# Side-chain replacements in a nanobody against Bacillus subtilis disulfide bond formation protein D

The starting design was a 118-residue nanobody (VHH), modelled with all three CDRs and part of its framework against helices and neighbouring loops of disulfide bond formation protein D from Bacillus subtilis. All structures and binding effects described here were computed rather than measured.

Target sequence: NDAVSGQPSIKGQPVLGKDDAPVTVVEFGDYKCPSCKVFNSDIFPKIQKDFIDKGDVKFSFVNVMFHGKGSRLAALASEEVWKEDPDSFWDFHEKLFEKQPDTEQEWVTPGLLGDLAKSTTKIKPETLKENLDKETFASQVEKDSDLNQKMNIQATPTIYVNDKVIKNFADYDEIKETIEKELKGK

Starting design: QVQLQESGGGLVQAGGSLRLSCTTSGFTFSDYINSWFRQAPGEEREFVGRILSSGSTTRYADSVKGRFTISRDNAKNTFYLQMNSLKTEDTAVYYCAALGASDSPRYWGQGTQVTVSS

Folding the sequences together gives this model.
């Protein structure tokens, strides 16, 4: 993992947790990435329980689009949800990863994204689909792409704890210890 | 080249036990996440369970919780699925799968048949 050390900016990015949390965790992730789905299902809930819910950590997600049109479509939808219904973003985010199939197939469609928005947000499916077609939120997706390039993101998920890059996203002990060290330094 | 090979399938009576093995080559074993899937005739392939690369985090489908256990042996480059209290509903082809720590494809074994008779 050749990602650049240094704290990535979360300006304009989705954030979960208290604004004044002393430690920031950032995931660079792709909704079509199988490893990102594993992180969301198996690791993220531990971070939430042990740190986010206690006010120690705020968490942010930055879109990476390594899997073609589907990755971009998902990213556009997620940016719209964050802009238009931020209170619903994290439920939408979680449910979108849950929709990723376990076998290889194309699965991200405007229809699926519209149905998901209907069930998890205040956004009307027709509004979301129109914005996907027009790429209304392309500038936010390009901003994420610029940050990915700046940080030299070469793999997903890439997890930052403040300015530190996690070596193994699937090793919760590493993540926990890194967060705990950062908390002590505050 | 990544290769996975399942073994240990067969015929067993309901209430019995089987242990499936998945031997691996072509990757650094400690870096990979193991999942087990199964597929009964005419059905979609379904998730059974997963063990992460550290070995300390596991996840199981509700239908197998408490009966199936996934483990790994780094010295033998092998993943295991211990299946206890087997039911006729557990009859399926069982697939070992591996996923790297980065944006890699999921790799699949060829599958091994498990048949649970009443």
């Amino acid at each position: 993992n050749d990602a650049v050390s240094g704290q990535p900016s979360i300006k304009g990015q989705p954030v979960l947790g208290k604004d004044d949390a002393p430690v920031t965790v950032v995931e660079f992730g792709d909704y079509k990435c199988p490893s990102c789905k594993v992180f969301n299902s198996d690791i993220f809930p531990k971070i939430q329980k042990d740190f986010i819910d206690k006010g120690d950590v705020k968490f942010s997600f930055v879109n990476v689009m390594f899997h073609g049109k589907g990755s971009r479509l998902a990213a556009l939808a997620s940016e719209e949800v964050w802009k238009e219904d931020p209170d619903s973003f994290w439920d939408f985010h979680e449910k979108l990863f849950e929709k990723q199939p376990d076998t290889e197939q194309e699965w991200v469609t405007p229809g699926l994204l519209g149905d998901l928005a209907k069930s998890t947000t205040k956004i009307k499916p027709e509004t979301l689909k129109e914005n996907l077609d027009k790429e209304t939120f392309a500038s936010q997706v390009e901003k994420d792409s610029d940050l990915n390039q700046k940080m030299n993101i070469q793999a997903t998920p890439t997890i930052y704890v403040n300015d530190k890059v996690i070596k193994n996203f699937a090793d919760y002990d590493e993540i926990k210890e890194t967060i705990e060290k950062e908390l002590k330094g505050k | 080249q990544v290769q996975l090979q399942e073994s240990g399938g067969g015929l067993v009576q309901a209430g019995g036990s089987l242990r499936l093995s998945c031997t691996t080559s072509g990757f650094t074993f400690s870096d990979y996440i193991n999942s087990w899937f199964r597929q009964a005739p005419g059905e979609e392939r379904e998730f059974v369970g997963r063990i992460l690369s550290s070995g300390s985090t596991t996840r199981y489908a509700d239908s197998v919780k408490g009966r199936f256990t996934i483990s790994r042996d780094n010295a033998k480059n092998t993943f295991y699925l211990q299946m206890n209290s087997l039911k006729t509903e557990d009859t399926a082809v069982y697939y070992c799968a591996a996923l790297g720590a980065s944006d890699s494809p999921r790799y699949w074994g060829q599958g091994t048949q498990v048949t649970v008779s009443s």

Residues are numbered sequentially along each chain, not by an antibody scheme. In CDR2, R50 and R59 formed salt bridges with target D42, and R50 also lay against target V38 and hydrogen-bonded to S41. Binder I33 and L52 covered a nonpolar patch formed by target I43, F169 and A170, while binder S53 hydrogen-bonded to target N168. In CDR3, L99 and G100 sat at target P34 and S35, and D103 hydrogen-bonded to target H67 and T156. Binder F37 and R106 reached target D102.

## A101V

The predicted interaction with the target benefited from A101V. The original CDR3 alanine only grazed target S35 and F169, whereas valine packed against N168 and F169; binder D103 also gained contact with target A155. The larger nonpolar side chain probably covered the aromatic ring more fully. This mutant became the best design so far.

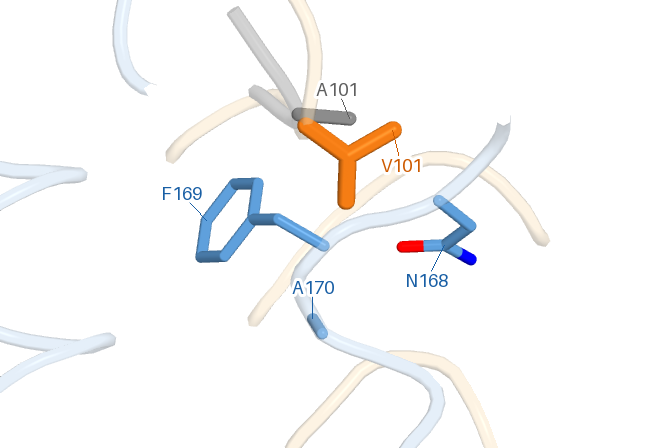
A101V beside target N168, F169 and A170, with the old side chain in gray, the new one in orange and target residues in blue. Here and below, any dashes link polar atoms that lie close in one sampled model; the text follows the consensus of the predictions, so the two can differ.

## D103T/R106Y

Predicted affinity after D103T/R106Y was slightly reduced. Binder T103 kept the contact with target A155 and added packing against T156, while Y106 exchanged a hydrogen bond to the backbone of target D102 for contact with P34. Other contacts formed around CDR3, but binder R59 lost its bond to the backbone of target S41, and binder L99 left target S35. The losses may have outweighed the gains, and neither replacement was kept.

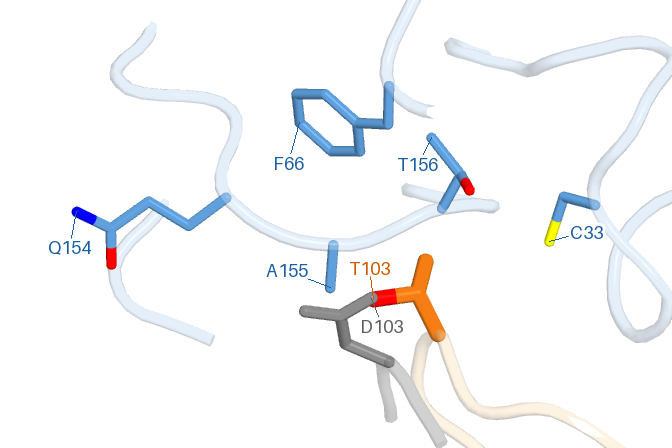
D103T among target C33, F66, A155 and T156.

## R50Y/T57Y/L99A/R106A

The binder was altered by R50Y/T57Y/L99A/R106A, and its modelled grip was greatly loosened. The original residues had engaged target V38, S41 and D42 (through R50), K46 (through T57), P34 and S35 (through L99) and D102 (through R106). The mutant could not be placed reliably, so its contacts were unknown. Removing the R50 salt bridge was one plausible cause among several, and the set was discarded.

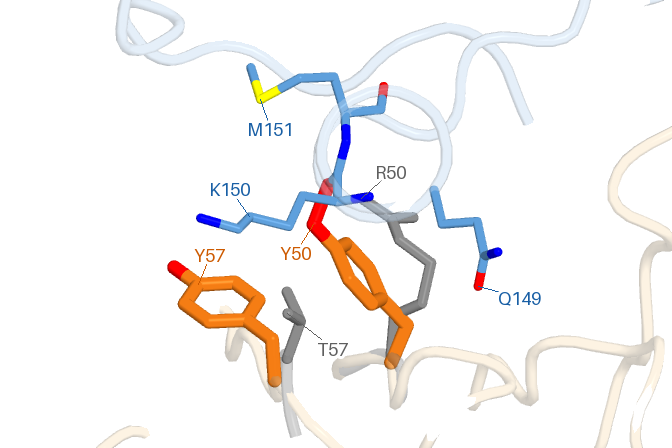
R50Y and T57Y with target Q149, K150 and M151, the previous binder superimposed on the mutant's pose.

## S102A

With S102A, the binder was expected to bind about as tightly as the best design so far. Serine and alanine at this CDR3 position both merely brushed target A155, suggesting that the hydroxyl contributed little in this setting. Serine was retained.

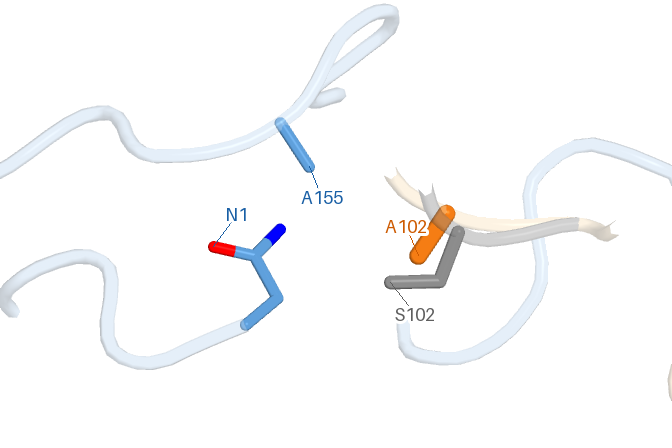
S102A with target N1 and A155.

## S53L

The computed interaction suffered from S53L. The CDR2 serine had hydrogen-bonded to target N168, which a leucine side chain cannot do. Leucine instead rested on target A170, while its binder neighbour L52 lost that same contact. A polar bond thus appeared to have been given up for packing that the binder already had, and the replacement was dropped.

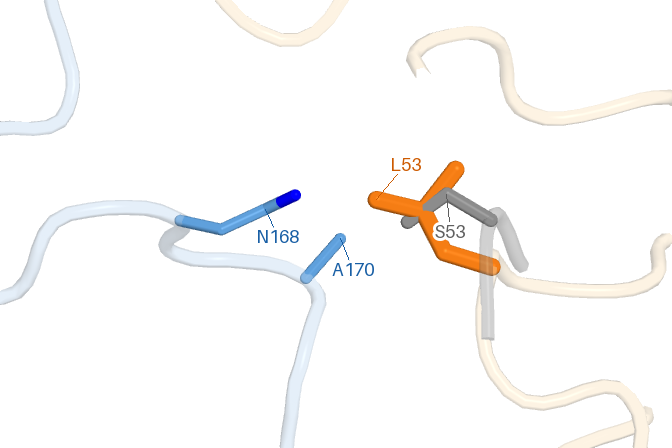
S53L beside target N168 and A170.

## R50S/D103V

Predicted affinity fell sharply after R50S/D103V. Serine could offer neither the charge nor the reach with which R50 had engaged target V38, S41 and D42, and valine replaced an aspartate that had lain against target A155. No dependable pose emerged. Suspicion again fell on the loss of R50, although its effect was not isolated, and the mutant was set aside.

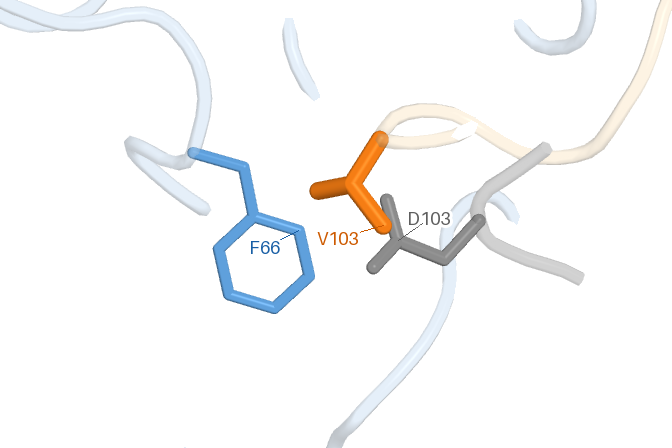
D103V with target F66, the previous binder superimposed on the mutant's pose.

## V101M

V101M left the binder's modelled grip about as it was. Methionine packed against target N168 and F169 as valine had. Nearby, binder D103 moved from target A155 to C33, the backbone of binder S102 bonded to target S35, and binder P105 met target E104. The site seemed to accept a longer nonpolar side chain without rewarding it, so valine stayed.

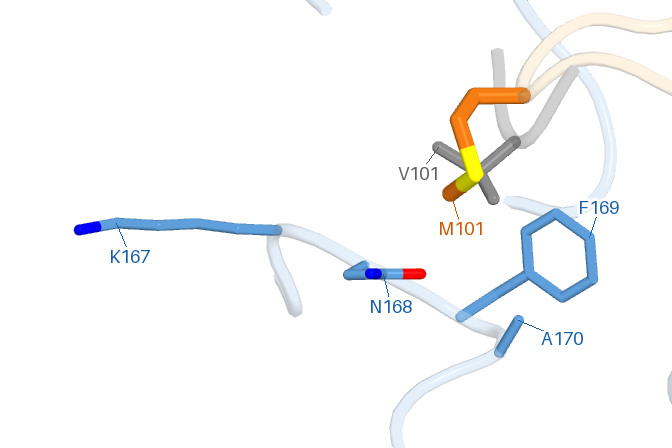
V101M alongside target K167, N168, F169 and A170.

## S53T/T57I/G100D/S102A

With S53T/T57I/G100D/S102A, binding was expected to be about as tight as before. Binder T53 preserved the hydrogen bond to target N168, I57 preserved the packing against target K46, and A102 stayed at the fringe of target A155. D100 lost glycine's backbone bond to target S35, and binder L99 and D103 also shed contacts. New hydrogen bonds from binder S104 to target T156 may have compensated. The set was not adopted.

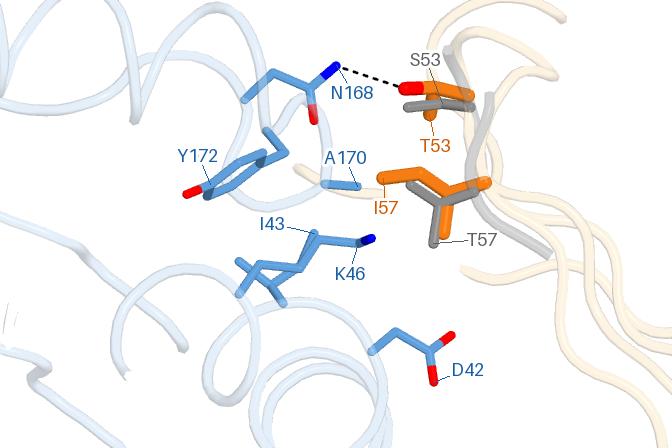
T57I and S53T with target D42, I43, K46 and N168.

## L52G/S53T/S102A/R106Y

The predicted interaction was essentially unaffected by L52G/S53T/S102A/R106Y. Glycine gave up leucine's packing against target D42, I43 and A170, and binder I33 shifted from target F169 and A170 to V38. Binder A102 remained peripheral. Meanwhile, T53 both bonded to and packed against target N168, Y106 met target P34, and binder S56 bonded to target D173. These gains may have masked a cost of removing leucine. The best design so far was unchanged.

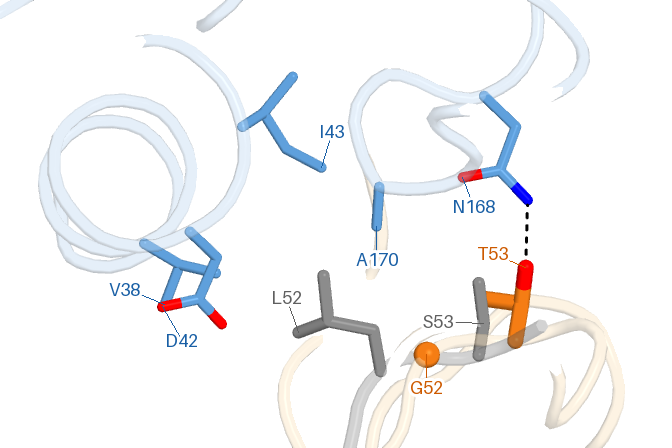
L52G and S53T with target V38, D42, I43, N168 and A170.

## D31G/S53T/T57I/G100D

Computed affinity after D31G/S53T/T57I/G100D was reduced. Position 31 in CDR1 made no lasting target contact with either residue. T53 and I57 held target N168 and K46, respectively, while D100 again lost the backbone bond to target S35, and binder V101 slipped off target N168. This mutant differed from the neutral S53T/T57I/G100D/S102A only at positions 31 and 102. Glycine may have made CDR1 more flexible, but the contacts gave no clear explanation. The set was not kept.

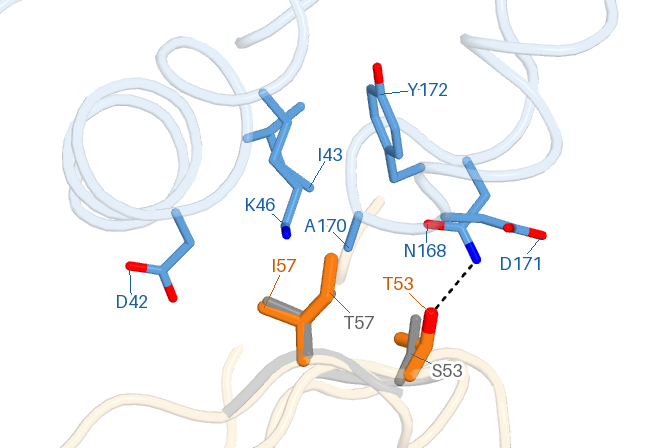
T57I and S53T among target K46, N168, A170, D171 and Y172.

## N34A/S53T

The binder was altered by N34A/S53T, and its predicted grip tightened. Neither asparagine nor alanine at position 34 touched the target consistently, and threonine kept serine's hydrogen bond to target N168. Elsewhere, binder I33 gained packing against target V38 and binder D103 a hydrogen bond to target T156, while some packing against target S35 and A155 disappeared. A subtle repositioning of the loops may have been responsible, though neither replacement could be credited alone. Both were carried forward with A101V.

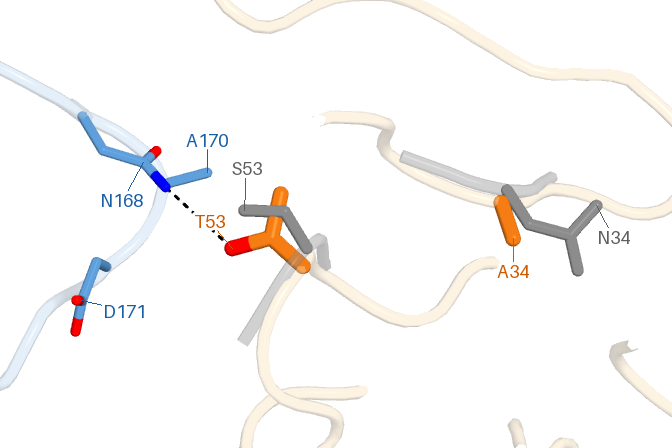
S53T and N34A with target N168, A170 and D171.

## T57I/S102A

The modelled interaction suffered severely from T57I/S102A. In the best design so far, T57 lay against target K46 and the S102 backbone bonded to target S35; the mutant had no trustworthy pose. The contacts did not explain this, since alanine retains the backbone groups and both replacements had appeared together in a neutral mutant. Their effect may have depended on the surrounding sequence. The pair was discarded.

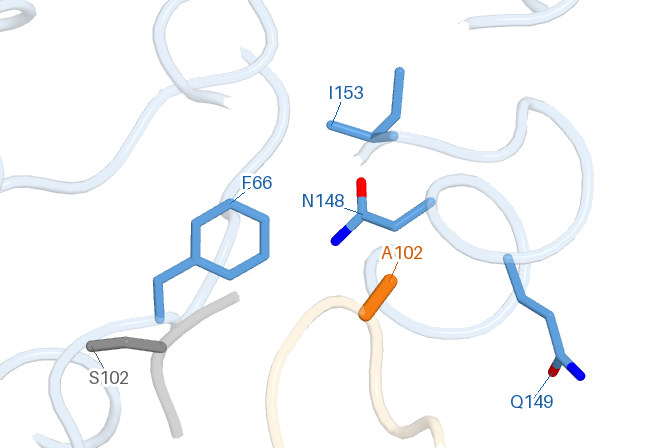
S102A with target F66, N148, Q149 and I153, the previous binder superimposed on the mutant's pose.

## T57I/G100D/P105R/R106Y

With T57I/G100D/P105R/R106Y, the binder was expected to bind more tightly. I57 maintained the contact with target K46, and Y106 settled against target P34, which arginine had only skimmed. D100 lost the backbone bond to target S35, and position 105 remained without a stable contact. Binder D103 released target H67 and T156, while binder S104 formed hydrogen bonds to target S35 and the backbone of framework F47 bonded to target D102.

Aromatic rings pack well against proline, but Y106 had made that contact in earlier mutants without a net gain. The benefit therefore probably arose from the combined rearrangement of CDR3. All four replacements were carried forward.

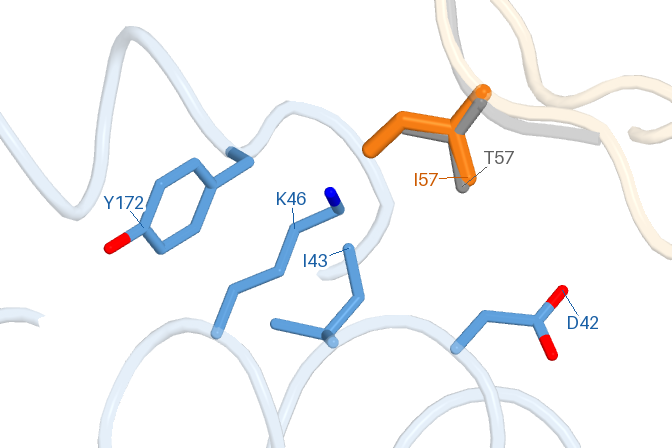
T57I beside target D42, I43, K46 and Y172.

## V101A

Predicted affinity after the reversion V101A was slightly reduced. Alanine still packed against target F169, but binder S104 lost its bonds to target S35, and binder F47 its bond to target D102. Valine's bulk may have helped to position the loop as well as to cover the ring. This agreed with the earlier A101V result, and valine was retained.

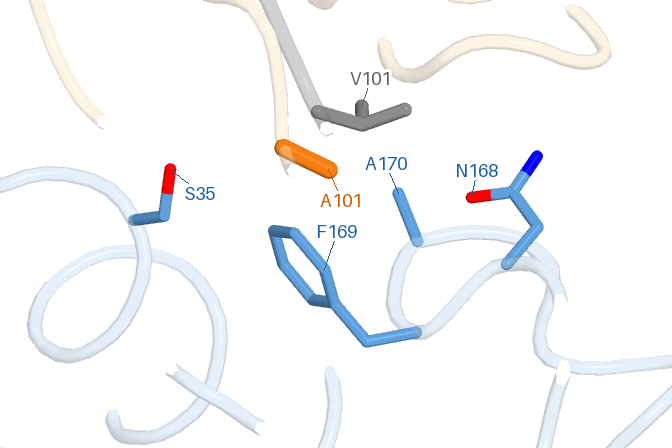
V101A with target S35, N168, F169 and A170.

## R50W/S102W

R50W/S102W greatly loosened the binder's computed grip. W50 still lay against target V38 and hydrogen-bonded to D42, but the salt bridge and the bond to target S41 were gone. W102 made only glancing contacts, and binder I33, R45 and F47 lost contacts with target A170, T103 and D102, respectively. A neutral ring seemed a poor substitute for arginine beside an acidic residue, although the second tryptophan may have contributed. Neither was kept.

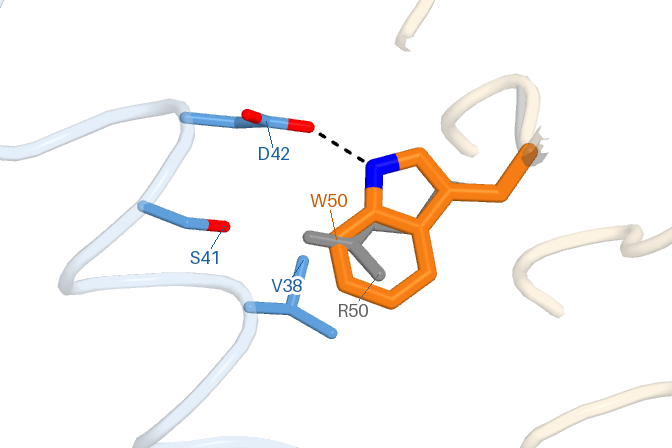
R50W beside target V38, S41 and D42.

## R59H

With R59H, the binder was expected to bind about as tightly as before. Histidine kept the packing against target D42 and formed a hydrogen bond in place of the salt bridge, while the contacts with target S41 were lost. A full positive charge seemed dispensable here, perhaps because binder R50 was still present to pair with D42. Arginine was left in place.

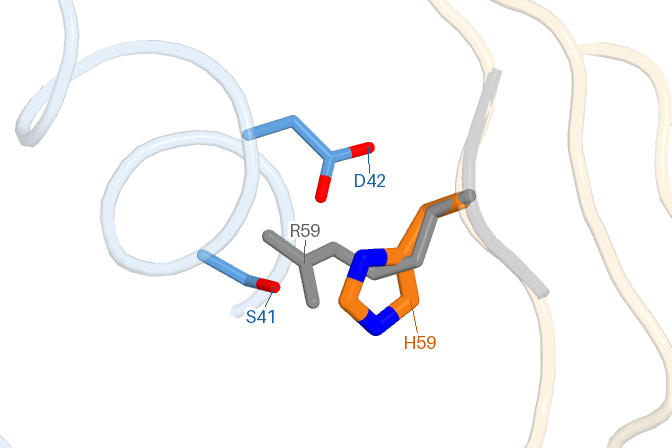
R59H beside target S41 and D42.

## The resulting design and the target's preferences

The best design overall carried N34A/S53T/T57I/G100D/A101V/P105R/R106Y. It was predicted to bind far better than the starting design, and its interface was modelled with confidence.

Final design: QVQLQESGGGLVQAGGSLRLSCTTSGFTFSDYIASWFRQAPGEEREFVGRILTSGSITRYADSVKGRFTISRDNAKNTFYLQMNSLKTEDTAVYYCAALDVSDSRYYWGQGTQVTVSS

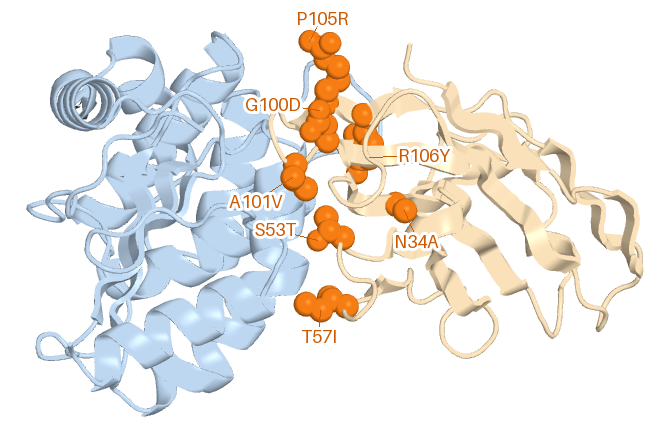
The whole final complex, with the target in pale blue, the binder in pale orange and side chains that differ from the start as orange spheres.

The predictions favoured arginine at binder position 50, facing target V38, S41 and D42, supported by arginine or histidine at 59. Along the target loop from N168 to A170, they favoured a small hydroxyl-bearing residue at 53 and a nonpolar residue larger than alanine at 101, with binder I33 and L52 packing alongside. Target P34 and S35 were best served by binder L99, Y106 and a hydrogen-bonding S104, an arrangement reached only through combined replacements. Binder I57 met target K46, and framework F37, R45 and F47 extended the interface to target D102 and T103.

The predictions argued against trading the hydrogen bond at 53 for leucine's bulk, and above all against replacing R50: every mutant lacking it fared far worse, although each carried other changes too. They also cautioned against assuming that a tolerated replacement will transfer to a new background, since T57I appeared in better, unchanged and much worse mutants.